# A nanobody against the nitrogen regulatory protein P-II

Target, P-II from Sebaldella: MKEVKILFASYLLDTVVSEIKESGVERYLILSKITGQWRKDLKHFDNHVWPGTDSMLLLIVEDEQAQEIVDVVRKIKDDLSDRIALAVIVTPIDAVVF

Starting nanobody: QVQLVESGGGLVQTGGSLRLSCAASGRYLRAYALGWFRQAPGKEREFVSSIRWSGGSTFYANSVKGRFTISRDNAKNTVYLQMNSLKAEDTAVYYCAADLARGHLKLPPELALYWGQGTQVTVSS

Backbone model:
Amino acid sequence: MKEVKILFASYLLDTVVSEIKESGVERYLILSKITGQWRKDLKHFDNHVWPGTDSMLLLIVEDEQAQEIVDVVRKIKDDLSDRIALAVIVTPIDAVVF
Amino acid sequence: QVQLVESGGGLVQTGGSLRLSCAASGRYLRAYALGWFRQAPGKEREFVSSIRWSGGSTFYANSVKGRFTISRDNAKNTVYLQMNSLKAEDTAVYYCAADLARGHLKLPPELALYWGQGTQVTVSS
Repeated sequence: MKEVKILFASYLLDTVVSEIKESGVERYLILSKITGQWRKDLKHFDNHVWPGTDSMLLLIVEDEQAQEIVDVVRKIKDDLSDRIALAVIVTPIDAVVF
Repeated sequence: QVQLVESGGGLVQTGGSLRLSCAASGRYLRAYALGWFRQAPGKEREFVSSIRWSGGSTFYANSVKGRFTISRDNAKNTVYLQMNSLKAEDTAVYYCAADLARGHLKLPPELALYWGQGTQVTVSS
């Protein structure tokens, strides 16, 4: 099994959730109102200088589904822009209890 | 790519109502905000109203606030502009526009990524 973290600008939430649900993802957690910096020209601090926030989805999925999610994220970036605040991290899980 | 098709324009008397529709097609529409702009003959294109596809935040120009209502139907990928209490100065070509909803849609006209072809609204006495 894999842990998958999808980080993105909060305006992408419905897009990302919709696309991963189409891949058959049923279990996910949403962390909201995250602040920080992706790069010098892309920051989200929820203020008048750097408006906006980020969000994160936390997923626990099978290995094959983790690859499908990576492919979904690549396609979103290809279709919208490679420069949008959107990233995916995949990590192996040694143990998990539901 | 996003395509936008406006409809619902026409001739209406002062004080009347019209509903404009903007049918959107394309991928990842939920990442966009849609807005309405208008251009009267001899004038610059001006912002009317906008709505974020996700979350539903709305904005209105002061000249239409209280008379116009923007809404969306996610199932039909369509944005509506309900125009009430129409005045002669509302006569214009109305354009639907879209851009990525980075924060909130507050587009100057030149920054919109996609434009419809426009629909004529004429308000007569």

The site spanned two target helices, one bearing Tyr11, Asp14, Thr15 and Glu19, the other Lys75, Ile76, Asp79 and Leu80, with Leu42, His44 and Pro51 nearby. The nanobody, numbered sequentially rather than by an antibody scheme, approached with all three CDR loops. Every structure and binding effect here was computed, not measured.

## CDR1 and CDR3 around target Thr15 and Tyr11

Trial 1 changed arginine 30 to glutamine, alanine 31 to arginine and arginine 102 to lysine, and ranked far worse. Originally, binder Arg30 lay against target Asp14, Arg102 against Tyr11, and the Ala31 backbone hydrogen-bonded to Thr15. The variant could not be placed reliably; arginine may have been too bulky for position 31.

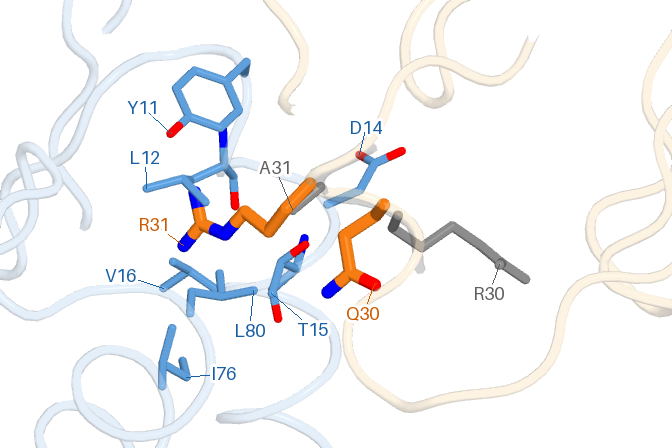
Alanine 31 to arginine and arginine 30 to glutamine, overlaid on the earlier pose, with old side chains gray, new ones orange and target residues, including Asp14 and Thr15, blue. Only one of the repeated predictions is pictured each time, with dashes for its possible hydrogen bonds; the text counts only contacts that most of the models share.

Trial 2, arginine 30 to serine with arginine 102 to glutamate, ranked better and became the template, the best design so far. Ser30 traded the Asp14 contact for a hydrogen bond to target Thr15, while Ala31 lost its own. Glu102 stayed against target Tyr11 and added a hydrogen bond to His44, a natural partner for a carboxylate. Either new bond could have helped.

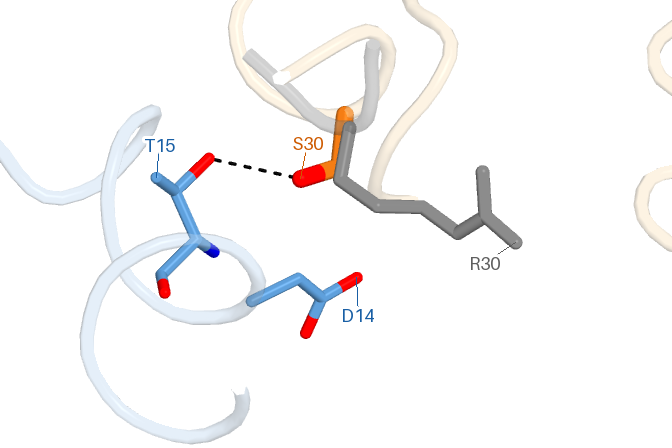
Arginine 30 to serine, beside target Asp14 and Thr15.

Trial 3 took alanine 31 to serine and alanine 101 to leucine, for a large predicted loss. Both alanines had rested against target Tyr11, and no dependable pose emerged without them. That surface may tolerate little added polarity or bulk.

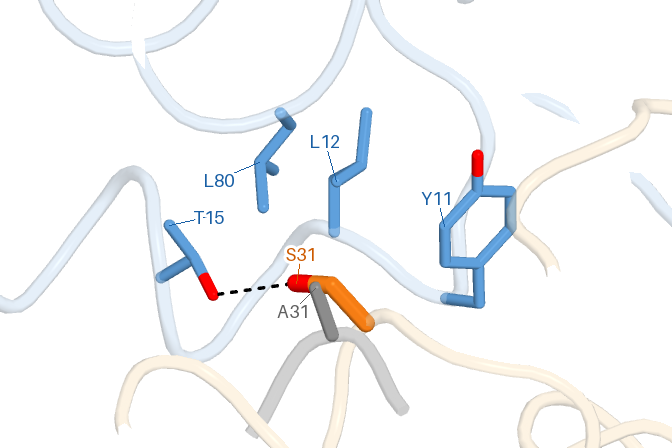
Alanine 31 to serine, near target Tyr11, Thr15 and Leu80.

## The helical face and its borders

Trial 4 combined arginine 27 to glutamate, tyrosine 28 to threonine and alanine 31 to asparagine. It was far inferior by the score. Binder Arg27 had formed a salt bridge with target Asp79, despite the like charge of nearby Lys75. Tyr28 had bridged both helices, touching Thr15, Glu19, Ile76, Asp79 and Leu80 and hydrogen-bonding to Asp79. The pose became uncertain, plausibly because both charge pairing and ring were gone.

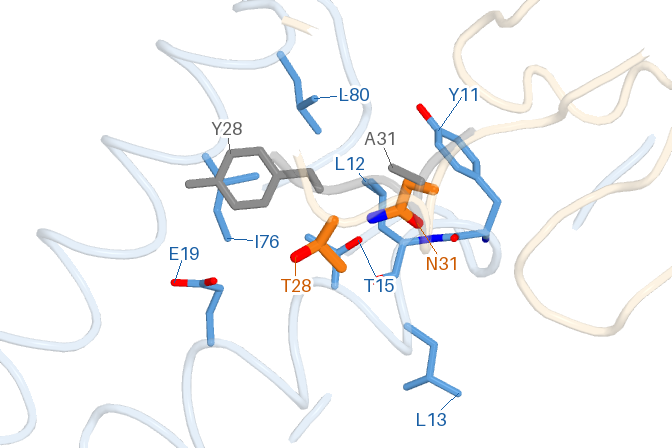
Tyrosine 28 to threonine and alanine 31 to asparagine, overlaid on the earlier pose near target Thr15, Ile76 and Leu80.

In trial 5, serine 30 to glutamine, serine 54 to glycine and leucine 100 to methionine had a strongly negative predicted effect. The template's serines had hydrogen-bonded to target Thr15 and Asp14 respectively, and its Leu100 had made hydrophobic contact with Leu80. With all three altered and no convincing complex, the cause stayed open.

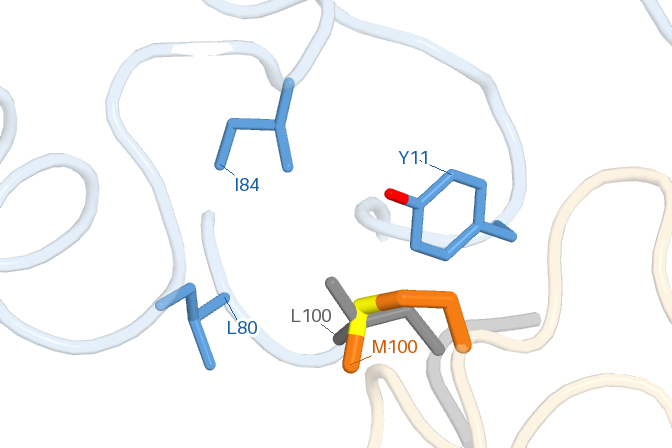
Leucine 100 to methionine, overlaid on the earlier pose near target Tyr11, Leu80 and Ile84.

Trial 6, serine 30 to asparagine and glutamate 102 to methionine, ranked much worse. No reliable pose was found. Methionine is a poor substitute for glutamate as a partner to target His44, and asparagine may not have matched serine's reach to Thr15.

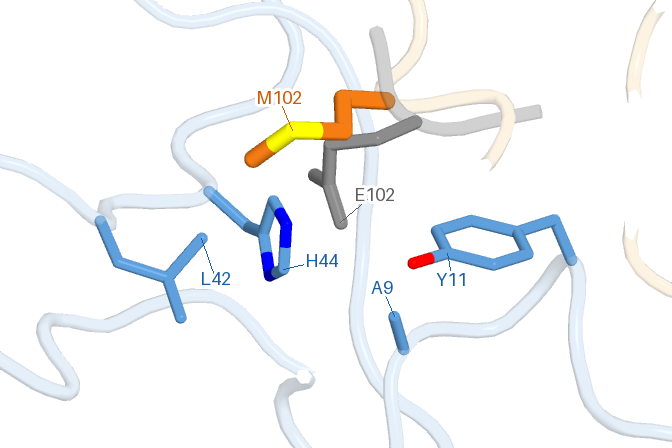
Glutamate 102 to methionine, near target Tyr11, Leu42 and His44.

Arginine 27 to tyrosine and leucine 100 to valine, in trial 7, brought a large predicted loss. Tyrosine lacks the charge to pair with target Asp79, and valine may have fallen short of Leu80, though the pose was too uncertain to check.

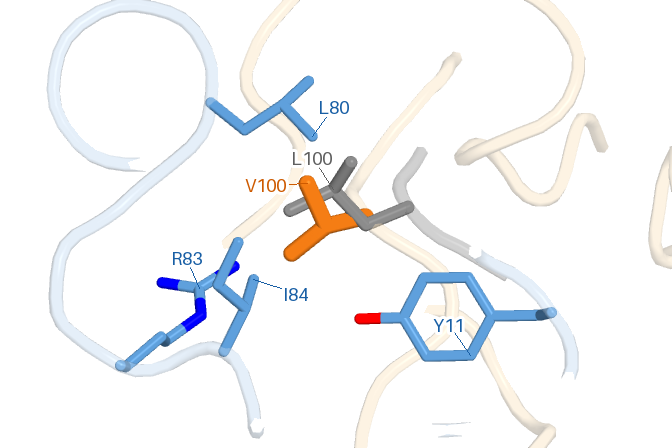
Leucine 100 to valine, near target Tyr11, Leu80 and Ile84.

## Loop positions outside the contact surface

Trial 8 changed glycine 55 to aspartate and proline 108 to arginine. The predicted effect was positive, and both edits entered the template. Neither position, in CDR2 and CDR3 respectively, touched the target consistently before or after, and binder Ser54 lost its hydrogen bond to Asp14. The contacts did not explain the gain.

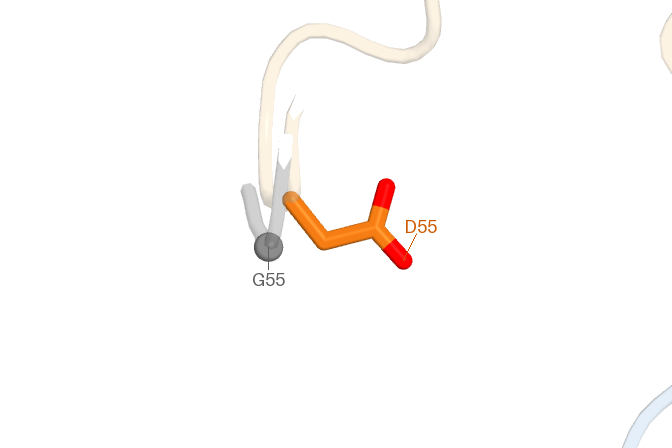
Glycine 55 to aspartate, with no target residue close enough to draw.

Trial 9 made alanine 33 to isoleucine, lysine 106 to glutamate and leucine 111 to glutamate. It proved superior by the score and became the template. None of these positions held a steady target contact, old or new. Elsewhere, however, binder Tyr28 gained a hydrogen bond to target Glu19, and His104 settled against Pro51, so the edits may have adjusted how the loops sat.

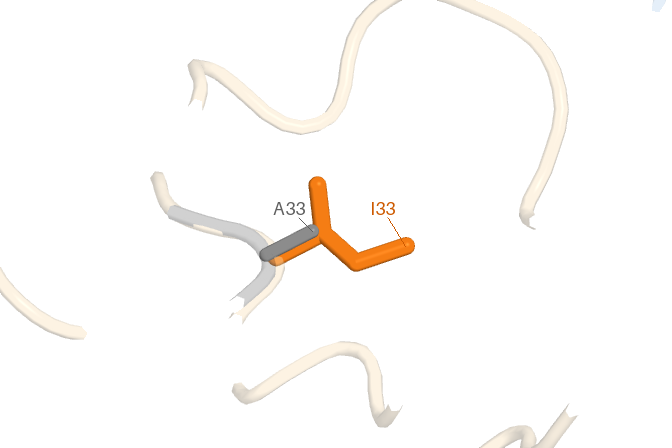
Alanine 33 to isoleucine, with no target residue within drawing range.

## The charged and polar edges

Trial 10, arginine 27 to glutamate with glutamate 102 to lysine, ranked far worse. Binder Glu102 had by then been nestled against target Tyr11, Leu42 and His44. The reversals removed its carboxylate from His44 and presumably set an acid against Asp79, and the variant found no dependable placement.

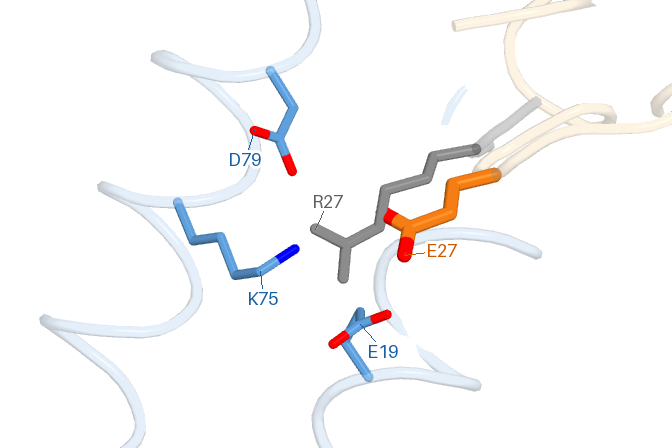
Arginine 27 to glutamate, near target Glu19, Lys75 and Asp79.

Trial 11 changed arginine 27 to glutamine, serine 30 to threonine and glycine 103 to glutamine, with a predicted loss. Binder Gln27 only grazed target Lys75 and Asp79, while Thr30 kept the hydrogen bond to Thr15. Position 103 lost its faint contact with Pro51, and Tyr28 gained a hydrogen bond to Lys75. The missing salt bridge seemed the likeliest cost, apparently not repaid by relieving the repulsion from Lys75.

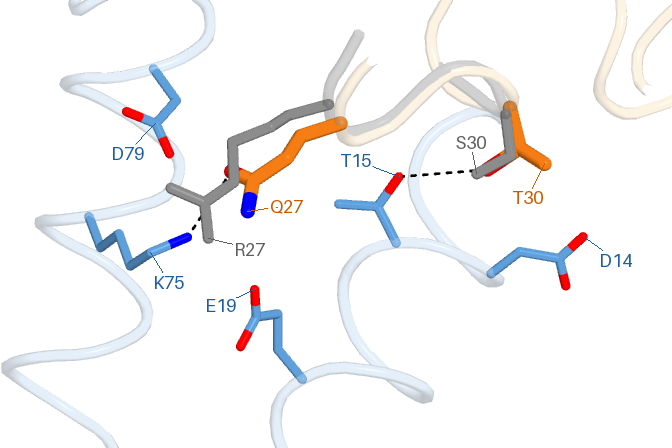
Arginine 27 to glutamine and serine 30 to threonine, near target Thr15, Lys75 and Asp79.

## The surface around target Leu80

Trial 12, tyrosine 28 to aspartate and glutamate 102 to leucine, was much inferior by the score. No trustworthy pose resulted. On the template's geometry, aspartate would have put negative charge near target Glu19 and Asp79, while leucine could not hydrogen-bond to His44.

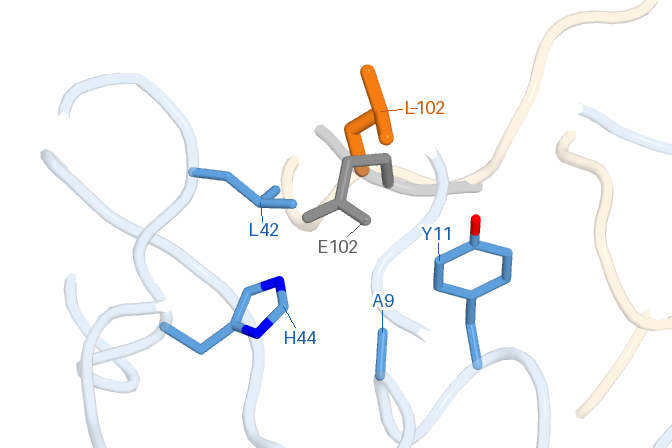
Glutamate 102 to leucine, overlaid on the earlier pose near target Tyr11, Leu42 and His44.

In trial 13, tyrosine 28 to isoleucine and isoleucine 33 to alanine ranked far worse. The second edit merely restored a starting residue outside the interface, which cast suspicion on the first. The pose was unreliable, but isoleucine offers neither a flat ring to cover target Ile76 and Leu80 nor a hydroxyl for Glu19.

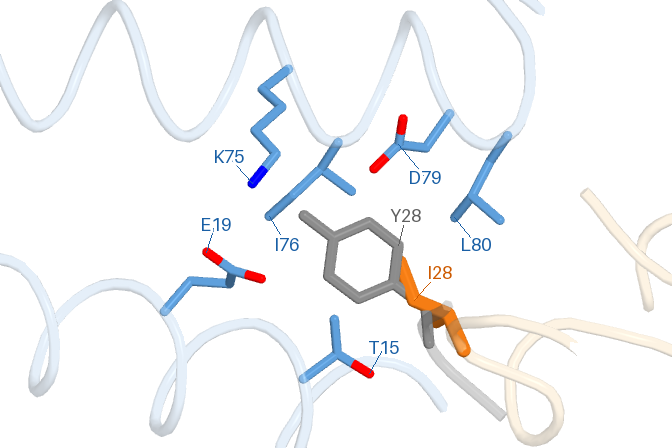
Tyrosine 28 to isoleucine, near target Glu19, Ile76 and Leu80.

Trial 14 paired serine 54 to leucine with leucine 100 to threonine, and the predicted loss was large. Binder Ser54 had only brushed target Tyr11 and Asp14; Leu54 pressed against Asp14, a poor partner for hydrocarbon. Thr100 touched Tyr11 instead of Leu80, and His104 left Pro51. Giving up the leucine-to-leucine contact probably contributed.

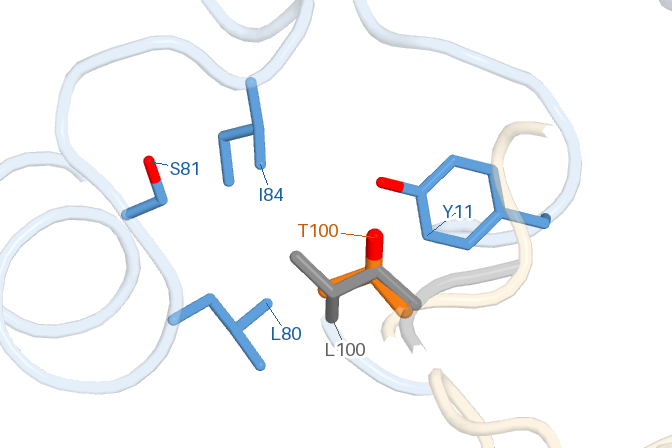
Leucine 100 to threonine, near target Tyr11, Leu80 and Ile84.

For trial 15, tyrosine 28 to asparagine and glycine 103 to serine, the predicted effect was sharply negative. The binding mode became uncertain. Asparagine can hydrogen-bond but probably could not span both target helices, and serine may have constrained CDR3 near Pro51.

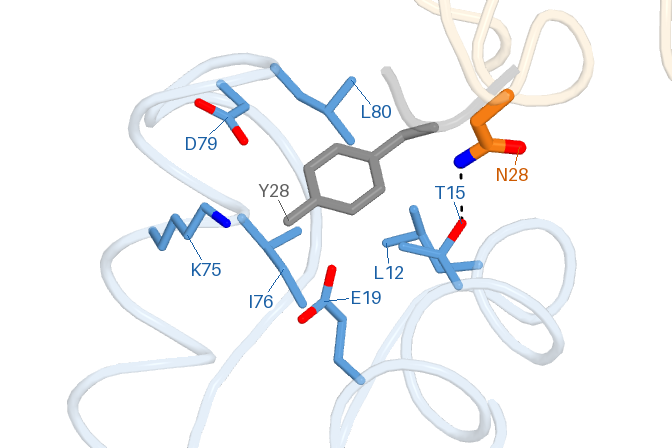
Tyrosine 28 to asparagine, near target Thr15, Glu19, Ile76 and Leu80.

Trial 16 combined tyrosine 28 to serine, alanine 31 to lysine and leucine 100 to arginine, and ranked far below the template. All three original residues had touched target Leu80. Their replacements, one small and polar and two charged, seemed ill suited to that hydrophobic surface, and no credible pose was obtained.

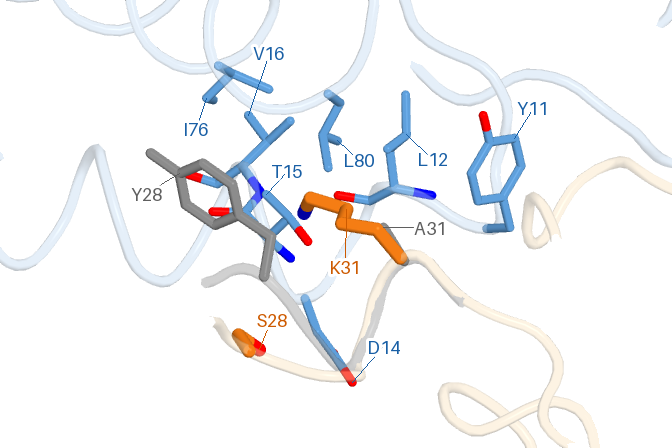
Tyrosine 28 to serine and alanine 31 to lysine, overlaid on the earlier pose near target Tyr11, Thr15 and Leu80.

## What the site asks of a binder

The best design came from trial 9 and carried the edits of trials 2, 8 and 9. It ranked far better than the start, with a predicted interface of moderate confidence.

Final nanobody: QVQLVESGGGLVQTGGSLRLSCAASGRYLSAYILGWFRQAPGKEREFVSSIRWSDGSTFYANSVKGRFTISRDNAKNTVYLQMNSLKAEDTAVYYCAADLAEGHLELRPEEALYWGQGTQVTVSS

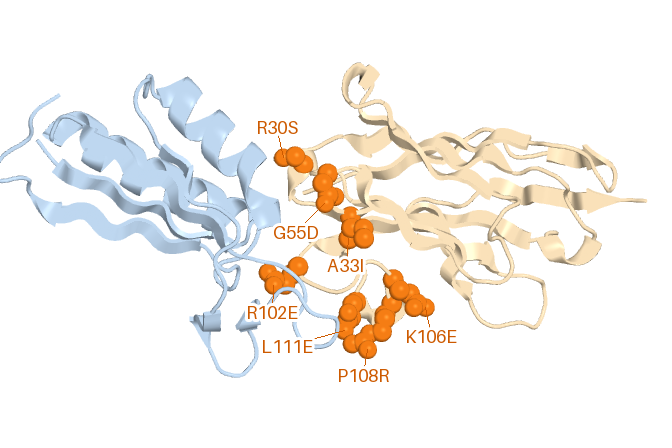
The final complex, target pale blue and binder pale orange, with side chains that differ from the start as orange spheres.

Edits always came in groups, so preferences at single positions remain inferences. The predictions favor covering target Leu80 with binder Tyr28, Ala31, Tyr32 and Leu100, with Tyr28 also reaching Glu19, and meeting target Tyr11 with small side chains at 31 and 101. Around this core, they favor arginine at 27 for Asp79, a small hydroxyl side chain at 30 for Thr15, and glutamate at 102 for His44, with binder His104 against Pro51. Loop positions outside the interface are also worth varying. The predictions disfavor shrinking Tyr28, replacing Leu100, enlarging either alanine, and removing or reversing the charges of Arg27 and Glu102.